Minibinder design against a bacterial YopX family protein

An aromatic tryptophan on a target strand marked one side of the site on this bacterial YopX family protein. The rest of the site ran across neighbouring strands and loops, and the binder was a 66-residue helical miniprotein. Nothing was tested at the bench: all structures and effects on binding were model predictions.

Target sequence: MYNNRIIKFRAWMNDSMFYNHSVSLEIDGTVHFLDTDGNWEVDYKNERVILMQYTGLKDKSGKEIYEGDILHFQTYEGGGFGKVGIECYAEVVYGHHNLTDNCLYGSQGFYLLTSKSQRPSSISYWIKSHNALVAGNIHDNPELIN

Starting binder: MEELIRQLSEVLAEATDPQSQRHARLLIQAAREEGNGPNGEDVARESRLVIEILRKKNARERRAAQ

A model of the two together, with the target as the first chain:
Amino acid sequence: MYNNRIIKFRAWMNDSMFYNHSVSLEIDGTVHFLDTDGNWEVDYKNERVILMQYTGLKDKSGKEIYEGDILHFQTYEGGGFGKVGIECYAEVVYGHHNLTDNCLYGSQGFYLLTSKSQRPSSISYWIKSHNALVAGNIHDNPELIN
Amino acid sequence: MEELIRQLSEVLAEATDPQSQRHARLLIQAAREEGNGPNGEDVARESRLVIEILRKKNARERRAAQ
């Protein structure tokens, strides 16, 4: 059985975002990067470069969704009846999470944390049901989560 | 995007180290593939940064060779 998963990363360093074009990730996890002086360096201790993995998902516009992205969508306060449309921003996070209280061990993977509830939710759900779109990311746009 | 590809090609032609040359080529390829698509702005932002960095590096190396 072949795995069709696309594995790629982007990198945050020196107040700038770099995709797979300007940062090299070796198979052993070693990161090579171009510093602001134009020297190619190695980030031996993972102190200079923040890696963010591609989730394998695209938003409705076709934009690739990465760890650390902030999705924007509209939702409703009050559980569906008497609804008031609410603009919501949610961070794409990787880690262990439970989407329901019934899950004994949870899941490891990508999920959304909303700025209001801090409760994990499904990325695919918000894309499909509410047309969630990439609005920014936590490094370029930290203000969107506050 | 065509202007950024032109500028990337200039810094590629001036670069002397293989790693800078490789990354400039990869950025040119990404710029052609993405164009005005939804990921094109990310490529454009990265291109502008790399052009700035490599221009400074190339100028520094020219001065050191004098």
């Amino acid at each position: 059985m072949y795995n069709n998963r696309i594995i790629k990363f982007r990198a945050w360093m020196n107040d700038s975002m770099f995709y797979n074009h300007s940062v090299s990730l070796e198979i052993d996890g070693t990161v090579h990067f171009l510093d602001t002086d134009g020297n190619w360096e190695v980030d031996y201790k993972n102190e200079r470069v923040i890696l963010m993995q591609y989730t394998g998902l695209k938003d409705k516009s076709g934009k690739e969704i990465y760890e650390g992205d902030i999705l924007h969508f509209q939702t409703y306060e009050g559980g569906g009846f008497g609804k008031v449309g609410i603009e919501c921003y949610a961070e794409v996070v990787y880690g262990h999470h439970n989407l329901t209280d019934n899950c004994l061990y949870g899941s490891q993977g990508f999920y959304l944390l909303t700025s209001k509830s801090q409760r994990p939710s499904s990325i695919s759900y918000w894309i499909k049901s509410h047309n969630a779109l990439v609005a920014g990311n936590i490094h370029d746009n930290p203000e969107l989560i506050n | 995007m065509e202007e950024l590809i032109r500028q990337l090609s200039e810094v590629l032609a001036e670069a002397t180290d293989p790693q800078s040359q490789r990354h400039a080529r990869l950025l040119i390829q990404a710029a052609r593939e993405e164009g005005n698509g939804p990921n094109g702005e990310d490529v454009a932002r990265e291109s502008r940064l790399v052009i700035e960095i490599l221009r400074k590096k190339n100028a520094r190396e020219r001065r050191a060779a004098q």

At the start, the binder's second helix lay against target Trp40 and His21, a binder loop met target Ser61 to Glu64, and the third helix crossed target Phe18, Tyr19 and Leu34. Each round mutated the template, the best design so far. Below, mutated residues belong to the binder and their contact partners to the target.

Round 1 put isoleucine in place of both Pro38, which rested on target Ser61, Gly62 and Lys63, and Glu46, which packed on Phe18 and Tyr19 and hydrogen-bonded to Tyr19 and Ser22. The variant was predicted to bind less avidly than the template. The model could not place it reliably, so neither mutation could be singled out.

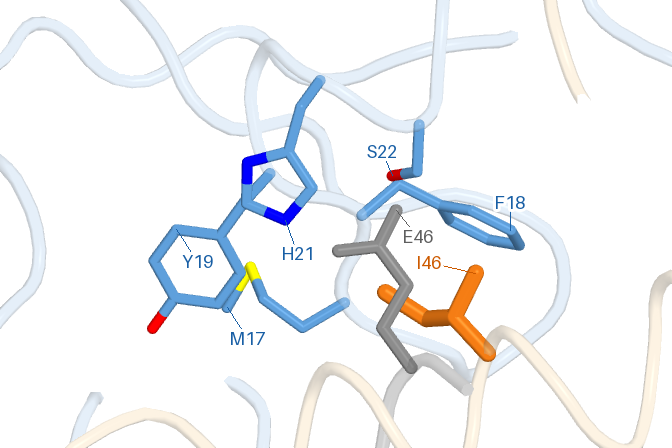
Isoleucine in place of Glu46 near target Phe18, Tyr19 and Ser22, with the old side chain gray, the new one orange and target residues blue. In every panel, a dashed line is a polar contact in that particular model; only those that persist from model to model count as bonds in the text.

Round 2 tried alanine in place of Leu27, which lay against target His21, and valine in place of Asn39, which hydrogen-bonded to the Glu64 backbone. By the model's reckoning, this was a weaker binder. Its position was uncertain; losing either the packing or the polar side chain may have mattered.

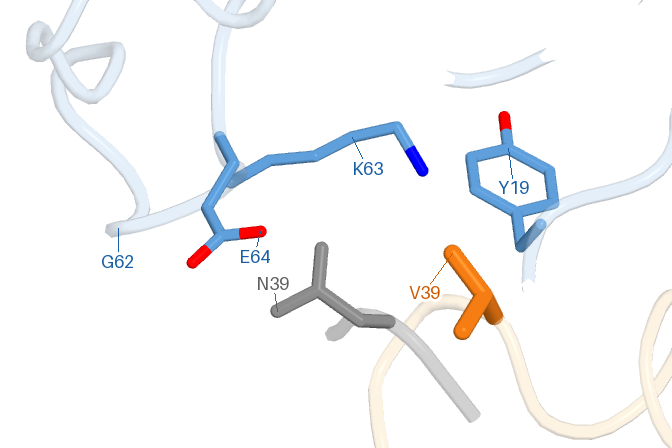
Valine in place of Asn39, with target Gly62, Lys63 and Glu64.

Round 3 used serine in place of Leu27 and asparagine in place of Pro38, the residues against target His21 and Ser61 to Lys63 respectively. The variant looked like a worse binder in the prediction. No dependable arrangement emerged, perhaps because two nonpolar packing residues had become polar.

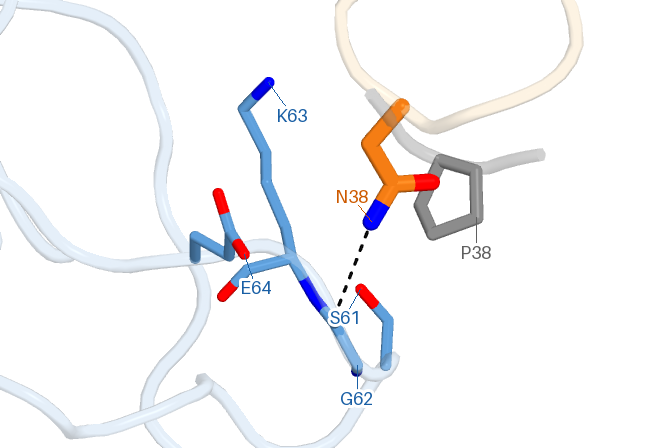
Asparagine in place of Pro38, with target Ser61, Gly62 and Lys63.

Round 4 combined alanine in place of Pro38, beside target Gly62, with arginine in place of Glu46, the hydrogen-bond partner of Tyr19 and Ser22. Binding was expected to be less avid than the template's. The docking was unresolved, though arginine could not have accepted hydrogen bonds as glutamate did.

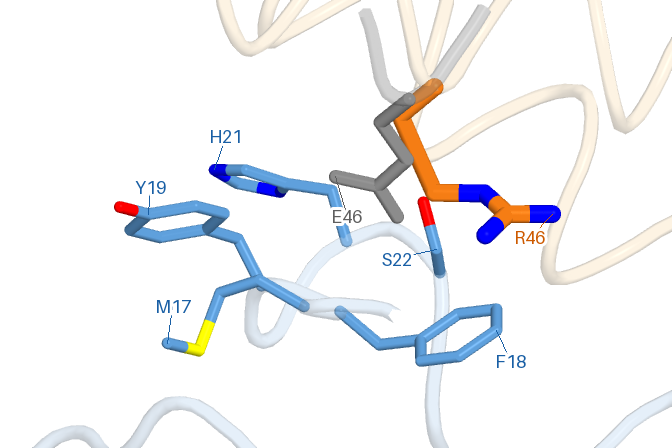
Arginine in place of Glu46, with target Phe18, Tyr19 and Ser22.

Round 5 introduced arginine in place of Gln19, which packed on target Trp40, and histidine in place of Arg22, which only grazed Ser24. The model reckoned this a stronger binder, and it became the template. Arg19 packed on His32 as well as Trp40 and hydrogen-bonded to Ser24, while His22 held no lasting contact. Arginine's flat, charged tip suits aromatic neighbours, a plausible reason, although the mutations were not separated.

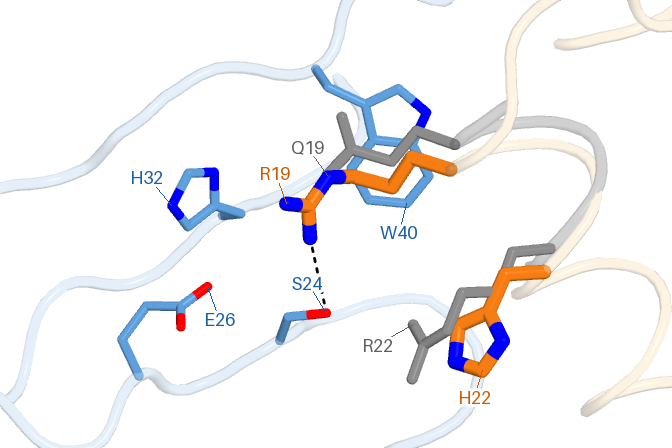
Arginine in place of Gln19 and histidine in place of Arg22, with target Ser24, His32 and Trp40.

Round 6 paired alanine in place of Pro38, on target Ser61 to Lys63, with lysine in place of Glu46, which now hydrogen-bonded to His21 as well as Tyr19 and Ser22. The modelled variant looked like a far worse binder. It found no trustworthy position. Every Pro38 replacement had ended this way, suggesting that the rigid ring shaped the loop, though each came with a second mutation.

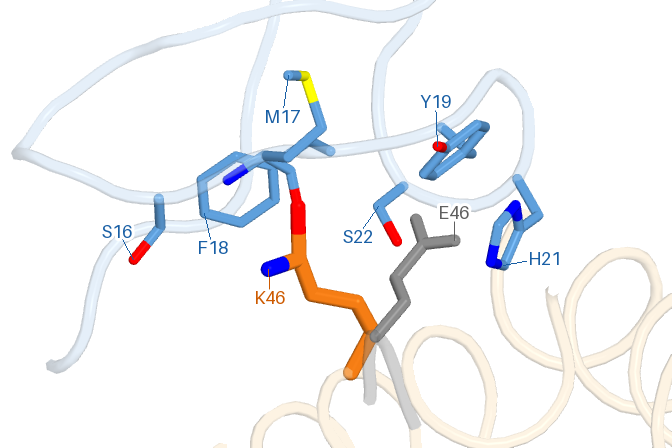
Lysine in place of Glu46, with target Tyr19, His21 and Ser22.

Round 7 placed aspartate in place of Arg19, which touched target Ser24, His32 and Trp40, and phenylalanine in place of Asn39, which bonded to the Gly62 and Glu64 backbone. Predicted binding was far less avid. The complex could not be modelled with confidence. Aspartate lacked arginine's reach and phenylalanine could not form asparagine's hydrogen bonds, so either might have been responsible.

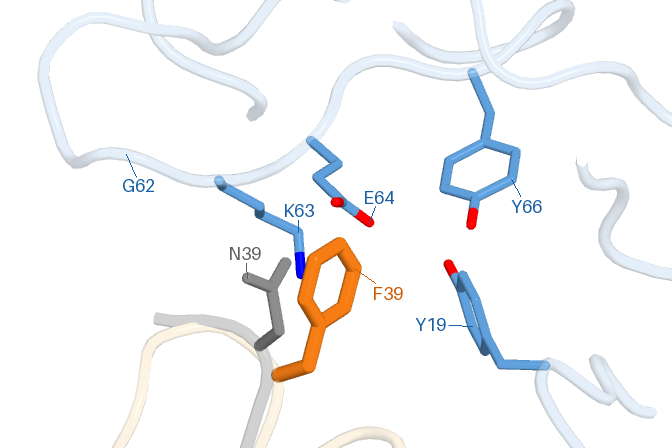
Phenylalanine in place of Asn39, with target Gly62, Lys63 and Glu64.

Round 8 had one mutation, isoleucine in place of Leu27, which packed on target His21. By the model's estimate, it was a weaker binder. Ile27 touched both Asn20 and His21, but binder Asn39 and Glu46 each lost a hydrogen bond to the target backbone. Branching close to the helix may have shifted the fit.

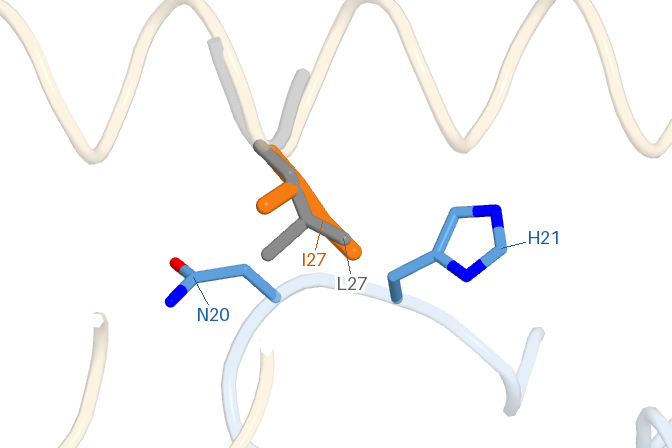
Isoleucine in place of Leu27, with target Asn20 and His21.

Round 9 tested leucine in place of His23, which packed on target His21, Ser22 and Trp40 and hydrogen-bonded to His21 and Ser24, with asparagine in place of Leu26, which scarcely reached His21. This looked like a better binder in the model and was carried forward. Leu23 packed on Asn20, His21 and Ser22, and Asn26 on His21. Binder His22 gained a hydrogen bond to target His21, and binder Leu27 switched to Asn20. The pair apparently let the helix settle differently against this loop.

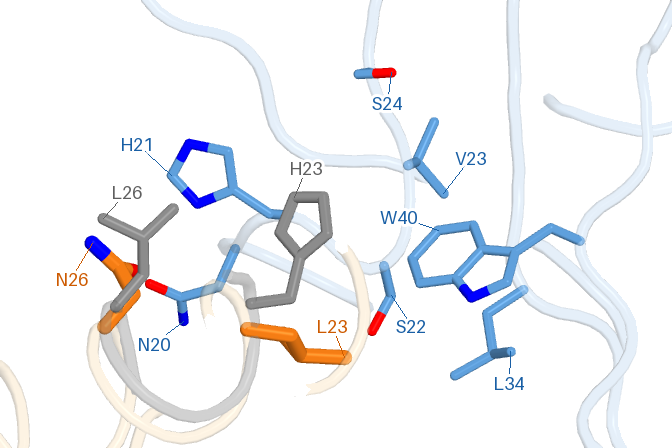
Leucine in place of His23 and asparagine in place of Leu26, with target Asn20, His21, Ser22 and Trp40.

Round 10 brought tyrosine in place of Arg19, then hydrogen-bonded to target His32 and packed on Trp40, and methionine in place of Asp42, which hydrogen-bonded to Tyr19 and formed a salt bridge with Lys63. The variant was expected to bind less avidly. The new residues kept only the packing on Trp40 and target Tyr19, so the missing polar contacts were a likely cost.

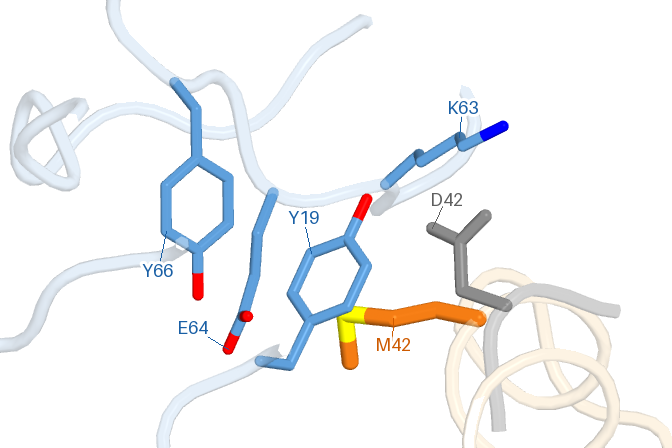
Methionine in place of Asp42, with target Tyr19 and Lys63.

Round 11 set tryptophan in place of Arg45 and isoleucine in place of Leu54, which merely brushed target Asp140 and Leu34 respectively. The model judged it a far weaker binder. No reliable placement was found, and such faint original contacts did not explain why.

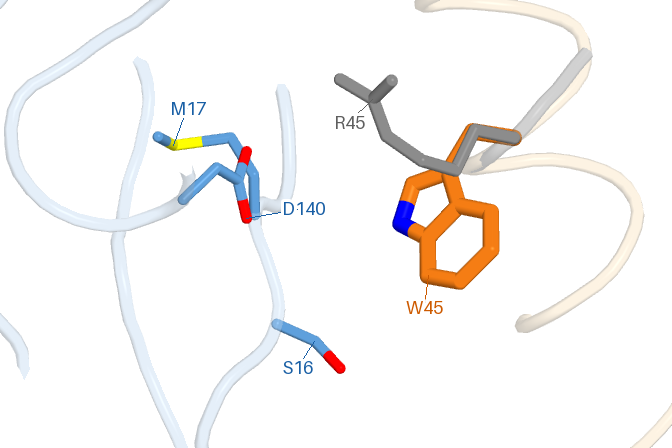
Tryptophan in place of Arg45, with target Ser16, Met17 and Asp140.

Round 12 tried aspartate in place of Ser20, at the edge of target Trp40, and leucine in place of Glu46, which now packed on Phe18, Tyr19 and Asn20 and hydrogen-bonded to the last two. In the prediction it looked neither better nor worse, and the template stayed. Asp20 hydrogen-bonded to Trp40, while Leu46 packed on Phe18 and Ser22. Gains and losses may have cancelled, but glutamate was evidently not indispensable.

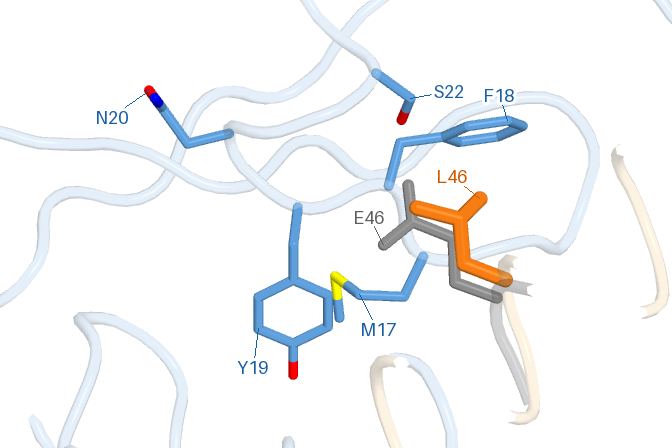
Leucine in place of Glu46, with target Phe18, Tyr19, Asn20 and Ser22.

Round 13 used phenylalanine in place of Arg19, the partner of target His32 and Trp40, and histidine in place of Val50, which hardly touched Ser22. Less avid binding was predicted. Phe19 kept Trp40 but lost His32, and His50 packed on Phe18 and Leu34. Binder His22 and Leu23 both left target His21, which may have outweighed the added packing.

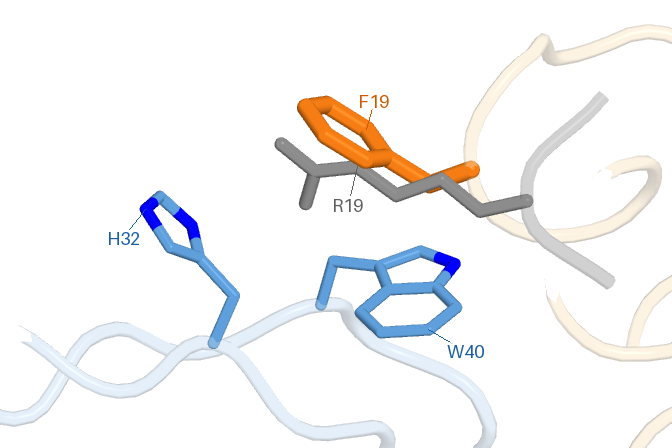
Phenylalanine in place of Arg19, with target His32 and Trp40.

Round 14 put tyrosine in place of Asp42, which paired with target Tyr19 and Lys63, and valine in place of Arg60, which hydrogen-bonded to target Asp37, Gly38 and Asn39. By the model's reckoning, it was about as good a binder as the template, which was retained. Tyr42 packed on Tyr19, Lys63, Glu64 and Tyr66 and bonded to the Glu64 backbone, while Val60 made no stable contact. The ring's broad contact possibly offset the lost polar interactions.

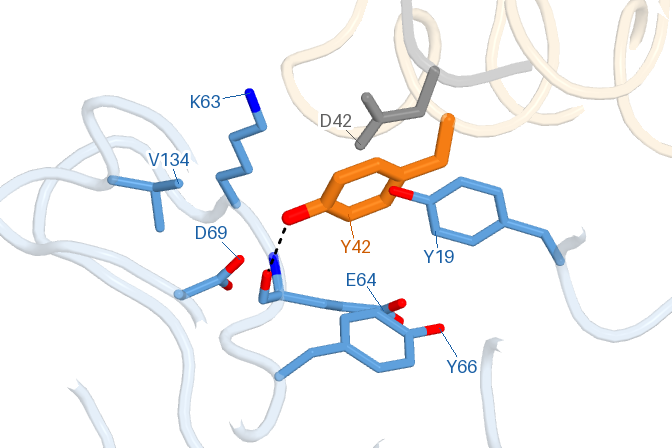
Tyrosine in place of Asp42, with target Tyr19, Lys63, Glu64 and Tyr66.

Round 15 combined glutamine in place of Asn39, bonded to the target's Glu64 backbone, with tyrosine in place of Arg60, bonded to target Asp37 to Asn39. Modelled binding looked about the same, and neither was adopted. Gln39 preserved the hydrogen bond, as a similar amide could. Tyr60 had no consistent partner, suggesting that arginine's bonds here added little.

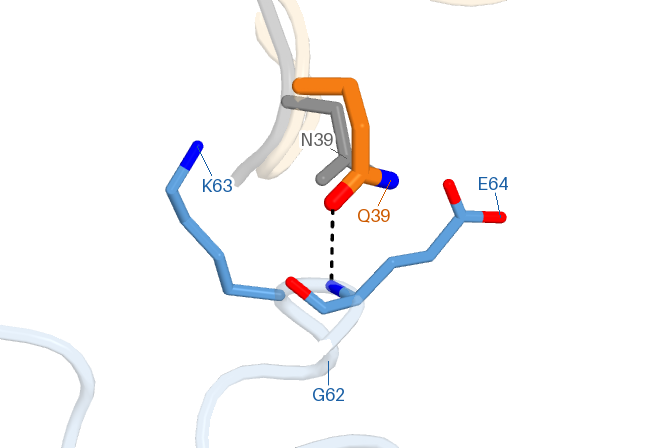
Glutamine in place of Asn39, with target Gly62, Lys63 and Glu64.

Round 16 tested glutamate in place of Leu49, which packed on target Phe18. The variant was predicted to bind less avidly. Glu49 touched Ser16 and Phe18 but gained no hydrogen bond or salt bridge, probably leaving its charge uncompensated beside the nonpolar ring.

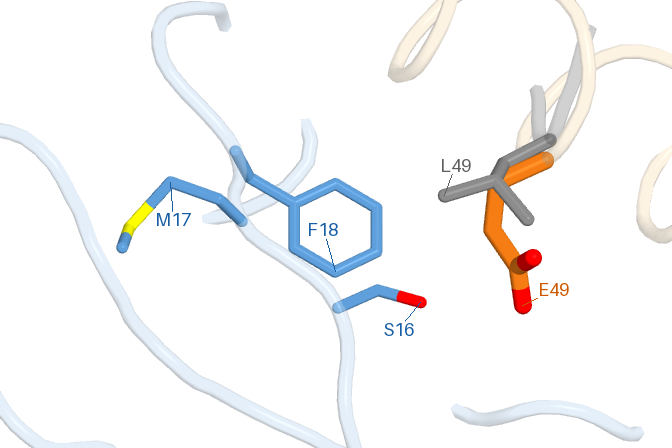
Glutamate in place of Leu49, with target Ser16 and Phe18.

Round 17 introduced glutamine in place of Glu46, which held target Phe18 to Asn20, and phenylalanine in place of Lys56, which bonded to the Thr36 backbone and formed a salt bridge with Asp37. The model rated it a weaker binder. Gln46 traded its backbone bonds for one to Ser22, and Phe56 only packed on Asp37. Since Leu46 had been tolerated without those bonds, losing the lysine may have contributed.

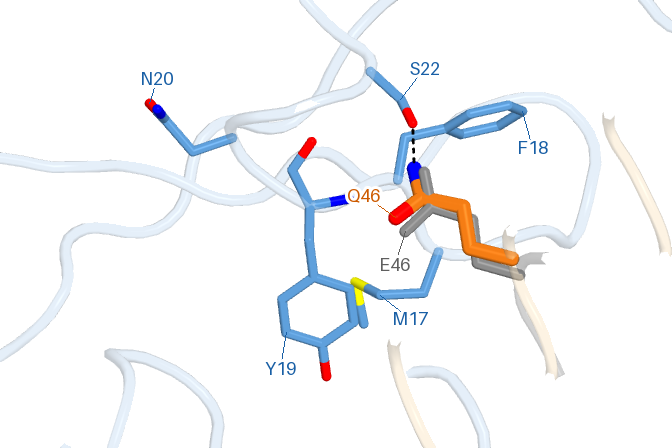
Glutamine in place of Glu46, with target Tyr19, Asn20 and Ser22.

Round 18 tried glycine in place of Asn26, which packed on target His21. The prediction made this look like a better binder, and it became the template. The Gly26 backbone hydrogen-bonded to Asn20, and binder Leu23 gained packing on Trp40, although Glu46 lost its bond to the Asn20 side chain. Removing a side chain presumably let the target loop come closer.

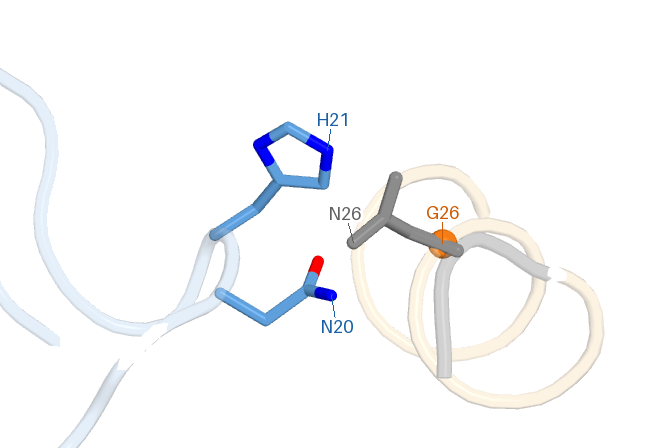
Glycine in place of Asn26, with target Asn20 and His21.

Round 19 placed alanine in place of Gly35, a loop residue without a regular target partner, and isoleucine in place of Leu49, against target Phe18. The variant was expected to bind more avidly, and both were kept. Ala35 still made no sustained contact and Ile49 still packed on Phe18, so the contacts did not explain the gain.

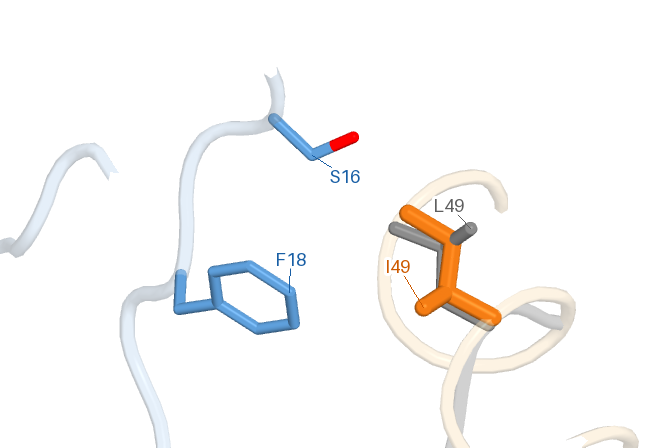
Isoleucine in place of Leu49, with target Ser16 and Phe18.

This was the best design overall, with a confidently modelled interface and far better predicted binding than the start. It carried Arg19, His22, Leu23, Gly26, Ala35 and Ile49.

Final binder: MEELIRQLSEVLAEATDPRSQHLARGLIQAAREEANGPNGEDVARESRIVIEILRKKNARERRAAQ

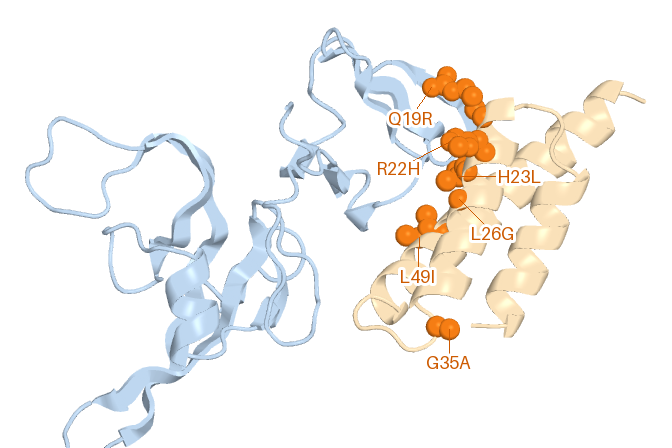
The final complex, with the target pale blue, the binder pale orange and side chains that differ from the start as orange spheres.

On the second helix, the predictions favored arginine at binder position 19 against target His32 and Trp40, histidine at 22 against His21, leucine at 23 and 27 along the Asn20 to Ser22 loop, and glycine at 26 to leave that loop room. In the binder loop they favored proline at 38 and an amide at 39, beside target Gly62 to Glu64.

On the third helix, they favored a branched nonpolar residue at 49 against target Phe18. The best design also kept Asp42 against target Tyr19 and Lys63, Glu46 against the Tyr19 and Asn20 backbone, Ile53 on Leu34 and Thr36, and Lys56 by Thr36. Tyrosine at 42, leucine at 46 and loss of Arg60 were tolerated in the pairs tried. The clearest things to avoid were glutamate at 49 and isoleucine at 27. Replacing Pro38 or Arg19, or using a nonpolar residue at 39, a positive one at 46 or tryptophan at 45, was also disfavored, though only ever alongside another mutation.